Student: The target is an AbrB/MazE/SpoVT family DNA-binding domain-containing protein from Microbacterium.

Target sequence: MSGLLVHGPRMIGARRQLSIPRRVLVSAGIEVPGRVRFEVAEGVVCVRRAEEGEEGAQMVSKVGQLVTPPWVMQTLGVGVGGAIYARPRADAVVEVLAGSRLQFELEGAA

Starting minibinder: MIQIWFERKKGSNNFAVIRADGNRLQVVIFDFDGTSLEELQKFANKVLERLKKLGLKLKSDSEFLIFVTDDEEEFWKVYGR

The two are predicted to dock like this:
Amino acid sequence: MSGLLVHGPRMIGARRQLSIPRRVLVSAGIEVPGRVRFEVAEGVVCVRRAEEGEEGAQMVSKVGQLVTPPWVMQTLGVGVGGAIYARPRADAVVEVLAGSRLQFELEGAA
Amino acid sequence: MIQIWFERKKGSNNFAVIRADGNRLQVVIFDFDGTSLEELQKFANKVLERLKKLGLKLKSDSEFLIFVTDDEEEFWKVYGR
């Protein structure tokens, strides 16, 4: 059994603000403050470093705050007040996971 | 309900909780010290070893996830009922 760390919860604010822990962003090679963009591949939503002028890029603040695009909220099935988790990946992205509640069932339970 | 607490280091503001309630298992690390991800992974490995010693085994071979939070109240608001 191996474990993976997911950081959260962080709630999407009324203006769609979302804070990803600074250390998670930095561990994925994302400058903070810096430019980021959301992208999706095979149903997985990620945040990665963006270049200046890149379409869809936005600034992440020095405290890790960014704005969640509506298409991201739709893709994840969450709205304002929804819980978000951040998982650093080795490929220089931060995976964003919806507020699914991780419940692990014990062996032998009824 | 079983709820086991233990510190990462004596005097640190890091601790883990293994919580088993019925057939539900949660493992969470509360990190109020801004601990590096490397040190958190080391701590998570110790927590996994403690889980094995307790004899708590997962029903499935699914990848096990450990929550890391810096907000105890918010975490329990979501998961603590």
């Amino acid at each position: 059994m191996s474990g993976l760390l997911v950081h959260g919860p962080r709630m999407i604010g009324a203006r769609r603000q979302l804070s990803i822990p600074r250390r998670v962003l930095v561990s994925a090679g994302i400058e903070v403050p810096g430019r980021v963009r959301f992208e999706v591949a095979e149903g997985v939503v990620c945040v990665r470093r963006a270049e200046e002028g890149e379409e869809g890029a936005q600034m992440v603040s020095k405290v890790g705050q960014l704005v969640t695009p509506p298409w991201v909220m739709q893709t994840l099935g969450v709205g304002v007040g929804g819980a978000i988790y951040a998982r650093p990946r080795a490929d220089a992205v931060v995976e964003v996971l919806a507020g699914s509640r991780l419940q692990f069932e014990l062996e032998g339970a009824a | 309900m079983i709820q086991i607490w233990f510190e990462r280091k004596k005097g640190s503001n890091n601790f883990a909780v293994i919580r088993a309630d019925g057939n539900r298992l949660q493992v969470v690390i509360f990190d109020f010290d801004g601990t590096s991800l490397e040190e958190l992974q080391k701590f998570a490995n110790k927590v996994l070893e403690r889980l094995k010693k307790l004899g708590l085994k997962l029903k499935s071979d699914s990848e096990f996830l450990i929550f890391v939070t810096d907000d105890e109240e918010e975490f329990w608001k979501v998961y603590g009922r």

Tutor: Every structure and binding effect here is computed rather than measured.

Student: The first round swaps L to I at position 25 and K to M at position 59. L25 pairs backbones with target F104 and touches L106; K59 has backbone and salt-bridge links to target E105. Is affinity expected to increase?

Tutor: No, a decrease is expected. Neither new residue holds a steady contact. Methionine cannot form the salt bridge, but either swap could be responsible.

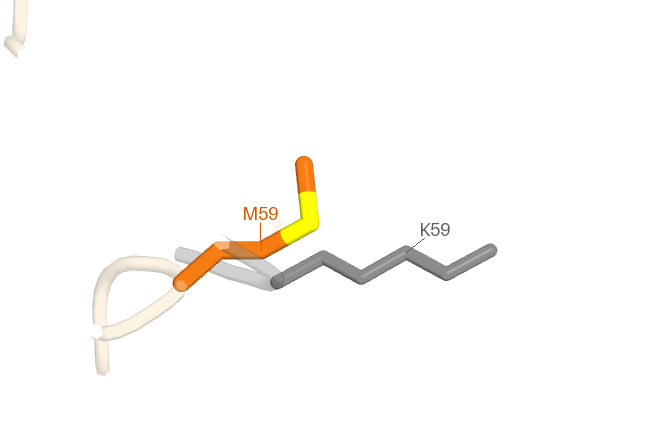
K to M at position 59, old binder overlaid on the new pose, with the old side chain gray, the new orange, and no target residue (otherwise blue) near enough to draw. Throughout, dashed lines are the polar contacts of just the one model drawn; a bond that most other predictions lack is treated as absent in the text.

Student: In the binder's fourth strand, F64 touches target M1 and F104 and pairs backbones with L4. Does F to I at position 64 weaken or strengthen the grip?

Tutor: It is predicted to strengthen it, making this the best design so far. I64 keeps only the F104 contact, while binder R24 gains a hydrogen bond to target Q103. Isoleucine's preference for strands may help.

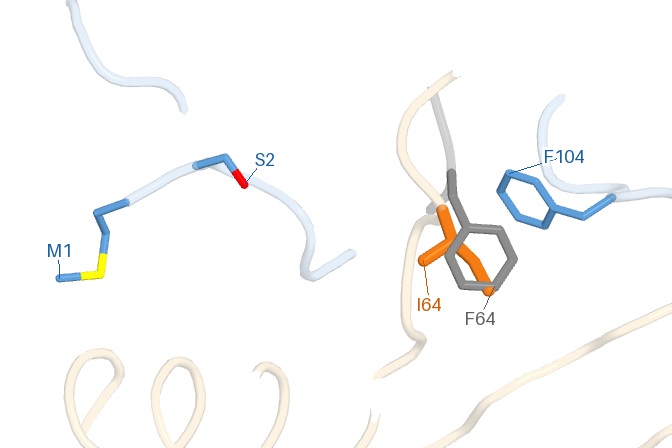
F to I at position 64, with target M1, S2 and F104.

Student: Neighboring L65 rests against target L4, V6 and F104. With L to R at position 65, should the design keep, gain or lose binding?

Tutor: It is likely to lose a great deal. No reliable bound arrangement emerges, probably because a charge suits this hydrophobic patch poorly.

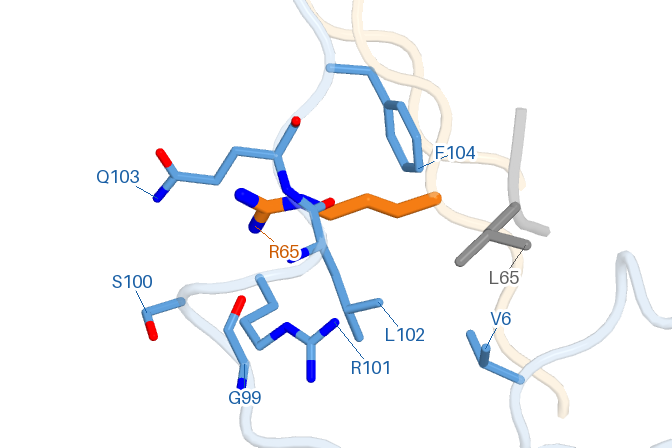
L to R at position 65, overlaid on the earlier pose, with target V6, L102 and F104.

Student: F67 touches target V6, Y85 and L102; V68 touches L5 and H7 and pairs backbones with V6 and G8. Is binding better after F to W at position 67 and V to A at position 68?

Tutor: No, it is predicted to be far worse, with the binder's placement uncertain. Tryptophan may crowd the site, or alanine may leave a gap.

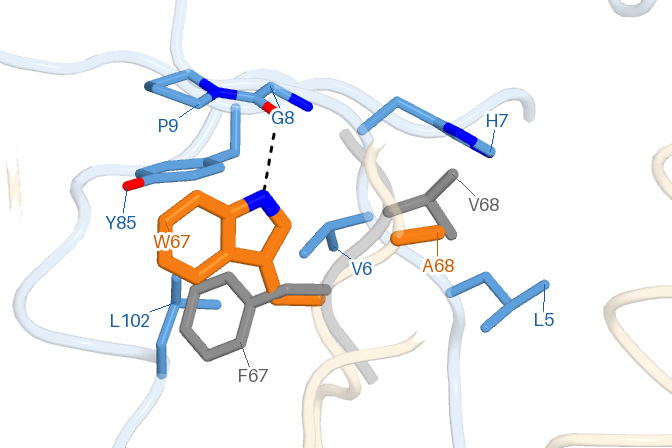
F to W at position 67 and V to A at position 68, with target L5, V6, H7 and Y85.

Student: L25 pairs with target F104, and E74, in the binder's second helix, touches target M11 and hydrogen-bonds to its backbone. Should L to N at position 25 with E to V at position 74 raise affinity?

Tutor: No, a large decrease is expected, and the modelled complex is unreliable. Asparagine is less hydrophobic and valine's side chain cannot hydrogen-bond; either could matter.

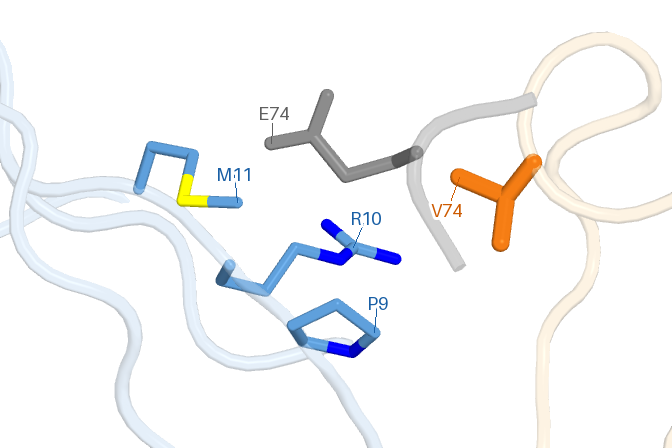
E to V at position 74, with target P9, R10 and M11.

Student: Binder loop residue N23 pairs backbones with target L106, and E74 holds target M11. What do N to R at position 23 and E to M at position 74 do to the grip?

Tutor: They weaken it greatly in the prediction. R23 of the binder only grazes the target, and M74 touches M11 without the hydrogen bond. Each loses a polar link, so neither can be singled out.

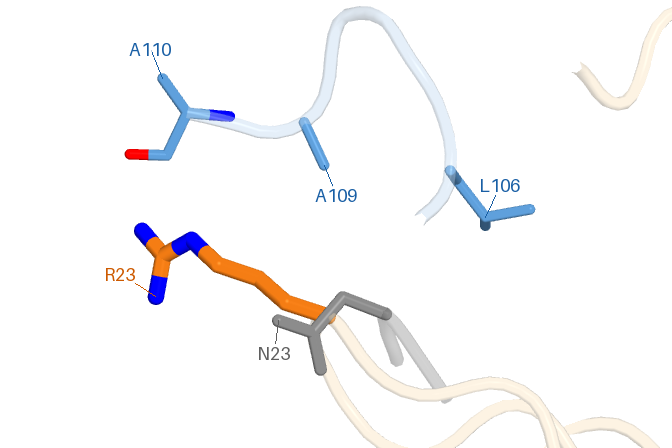
N to R at position 23, with target L106, A109 and A110.

Student: Does E to I at position 74 alone, replacing that partner of target M11, keep, gain or lose binding?

Tutor: A heavy loss is likely. I74 touches target P9 instead, and binder F75 and V78 lose P9. All three replacements lack glutamate's hydrogen bond, suggesting it helps anchor this helix.

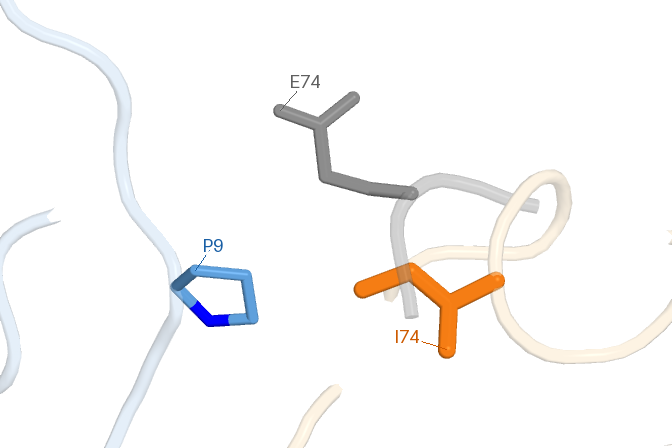
E to I at position 74, old binder overlaid on the new pose, with target P9.

Student: Strand residue R24 hydrogen-bonds to target Q103, and L65 covers target L4, V6 and F104. Is binding better after R to L at position 24 and L to M at position 65?

Tutor: No, it is computed to be much worse. L24 touches Q103 without the bond, while M65 trades L4 and F104 for L97 and L102. Either loss could contribute.

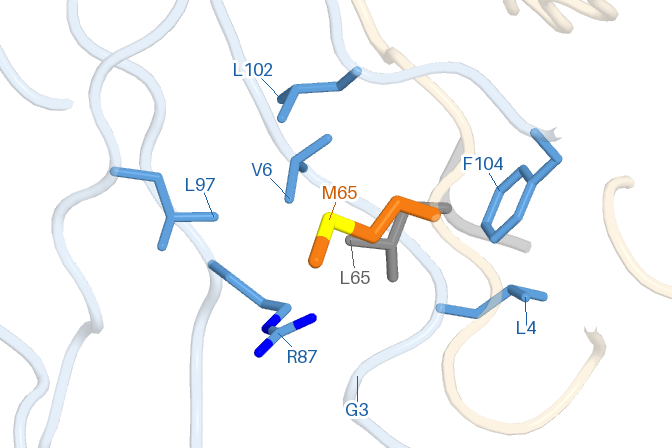
L to M at position 65, with target L4, V6, L97, L102 and F104.

Student: Y79, in the second helix, touches and hydrogen-bonds to target Y85. Is Y to I at position 79 expected to increase affinity?

Tutor: No, a steep drop is expected. I79 has no lasting contact, and binder E74 and V78 lose their packing against target M11. Tyrosine's reach and hydroxyl probably steady the helix on the target.

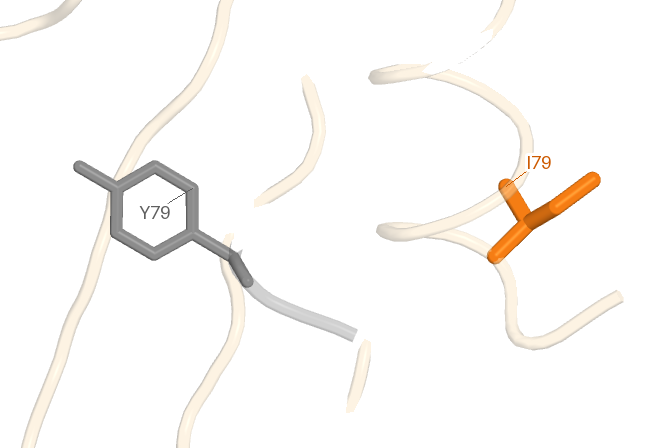
Y to I at position 79, old binder overlaid on the new pose, with no target residue near enough to draw.

Student: L25 contacts target F104 and L106, and binder loop residue T35 makes a backbone hydrogen bond to target R23. Do L to I at position 25 and T to Q at position 35 weaken or strengthen the grip?

Tutor: They are predicted to weaken it sharply. Q35 keeps its bond, but I25 disengages, the binder shifts, and backbone links to target L106 and E107 disappear. Isoleucine's branching near the backbone may fit badly here, though it is never tried alone.

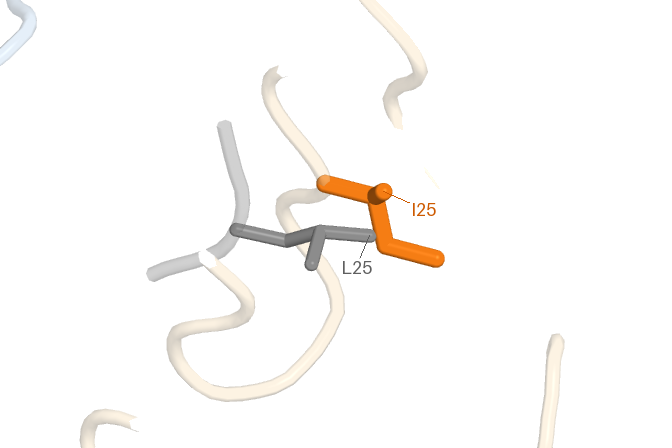
L to I at position 25, old binder overlaid on the new pose, with no target residue near enough to draw.

Student: Loop residue L58 touches target F104, as does L65, which also covers L4 and V6. With L to P at position 58 and L to I at position 65, is binding kept, gained or lost?

Tutor: A gain is likely, and this becomes the best design so far. P58 meets target M1, as binder L48 and I64 now do, and I65 adds target L102 to leucine's contacts. Proline may stiffen the loop and isoleucine may fill the patch better; the credit cannot be divided.

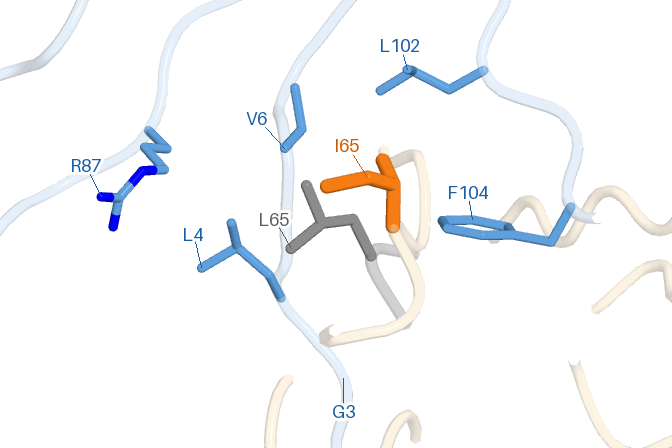
L to I at position 65, with target L4, V6, L102 and F104.

Student: Q41, in the first helix, lies against target L5. Is binding better after Q to N at position 41?

Tutor: No, the prediction is far worse. N41 scarcely reaches L5, the binder moves, and backbone pairing with target F104 and L106 breaks. The shorter side chain seemingly offers too little support.

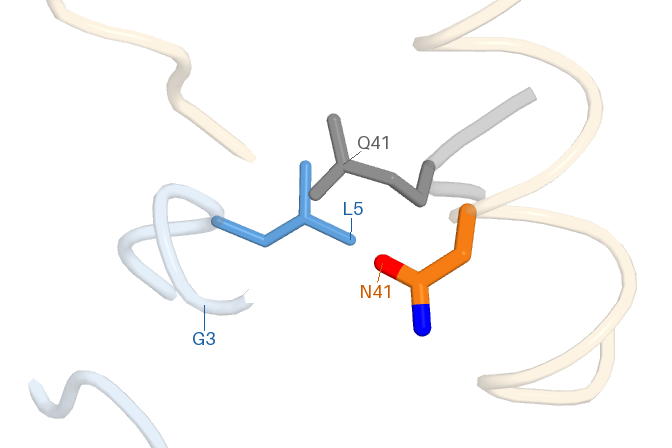
Q to N at position 41, with target G3 and L5.

Student: V17, in the second strand, has no steady target contact. Should V to I at position 17 increase affinity?

Tutor: No, a decrease is expected. I17 makes no steady contact either, so the contacts don't explain it.

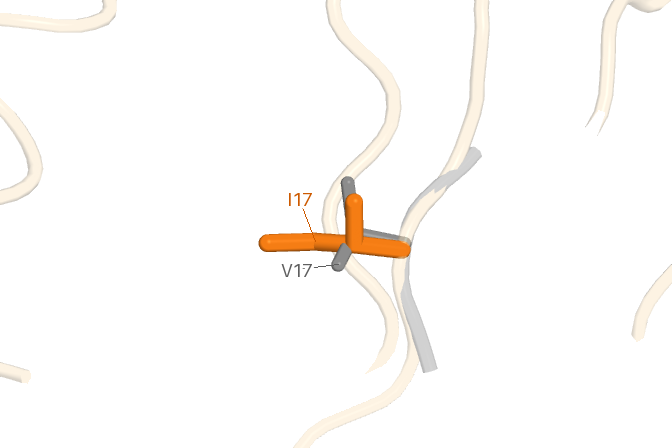
V to I at position 17, old binder overlaid on the new pose, with no target residue near enough to draw.

Student: Binder loop residue G34 brushes target R23, and Q41 touches target L5. How do G to K at position 34 and Q to N at position 41 affect the grip?

Tutor: They weaken the modelled grip greatly. K34 still only brushes R23, N41 moves to target S2, and binder L25 loses its F104 pairing. Asparagine alone does similar harm, so lysine's role is unclear.

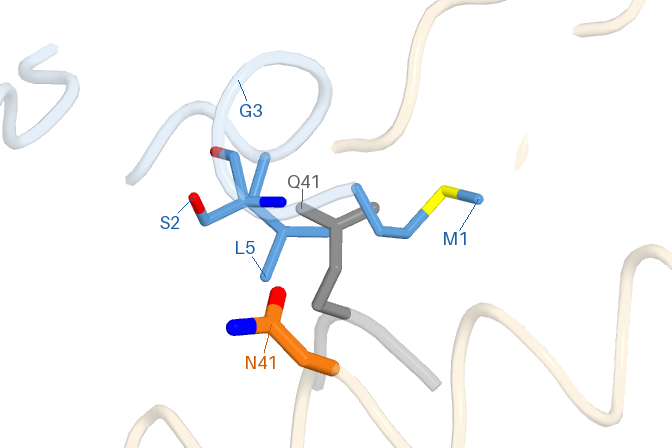
Q to N at position 41, with target M1, S2, G3 and L5.

Student: L37, in the first helix, touches target R23 and V24; I65 covers target L4, V6, L102 and F104. Do L to E at position 37 and I to M at position 65 keep, gain or lose binding?

Tutor: A loss is likely. E37 instead hydrogen-bonds to target H7 and touches P88, while M65 gives up F104, which may be the cost.

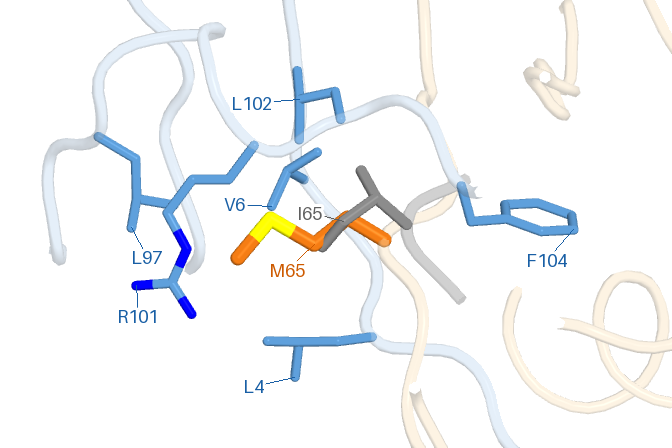
I to M at position 65, with target L4, V6, L102 and F104.

Student: And is binding better after only L to E at position 37, replacing that contact with target R23 and V24?

Tutor: Not better; it is predicted to be about unchanged, so the best design so far stays. E37 again reaches H7 and P88, perhaps offsetting the lost packing. That points to methionine in the previous round's decline.

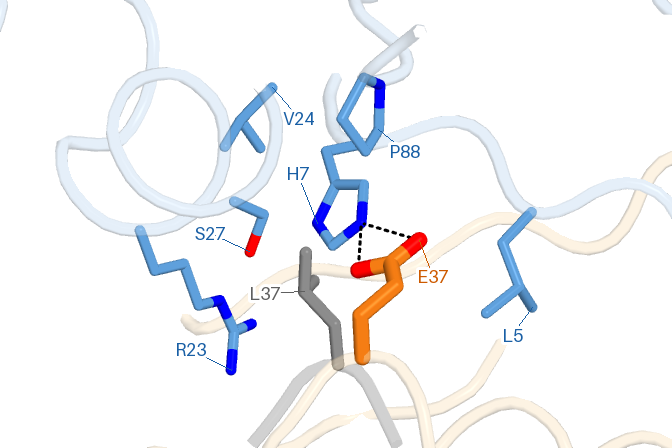
L to E at position 37, with target H7, R23, V24 and P88.

Student: Which design is best overall, and what does this target want?

Tutor: The best carries F to I at position 64, L to P at position 58 and L to I at position 65. It is predicted to bind far better than the start, with a confidently modelled interface.

Final sequence: MIQIWFERKKGSNNFAVIRADGNRLQVVIFDFDGTSLEELQKFANKVLERLKKLGLKPKSDSEIIIFVTDDEEEFWKVYGR

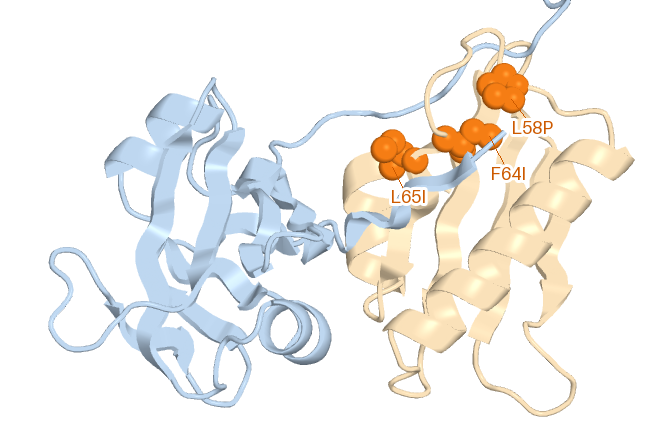
The final complex, target pale blue and binder pale orange, with side chains that differ from the start as orange spheres.

Tutor: The predictions favor backbone pairing along two stretches of the target: binder positions 64, 66 and 68 with S2 through G8, and positions 23, 25, 57 and 59 with F104 through E107. They favor isoleucine at 64 and, alongside P58, at 65, covering the hydrophobic patch around target L4 and F104. Binder Q41 seems to need its length to reach target L5, E74 its hydrogen bond to M11, and Y79 its ring and hydroxyl at Y85.

Binder N23, R24, L25, K59, F67 and V68 are safest kept, although they change only in paired swaps. Position 37 accepts leucine or glutamate. The predictions argue against arginine or methionine at 65, asparagine at 41, hydrophobic replacements at 74, and isoleucine at 79 or 17.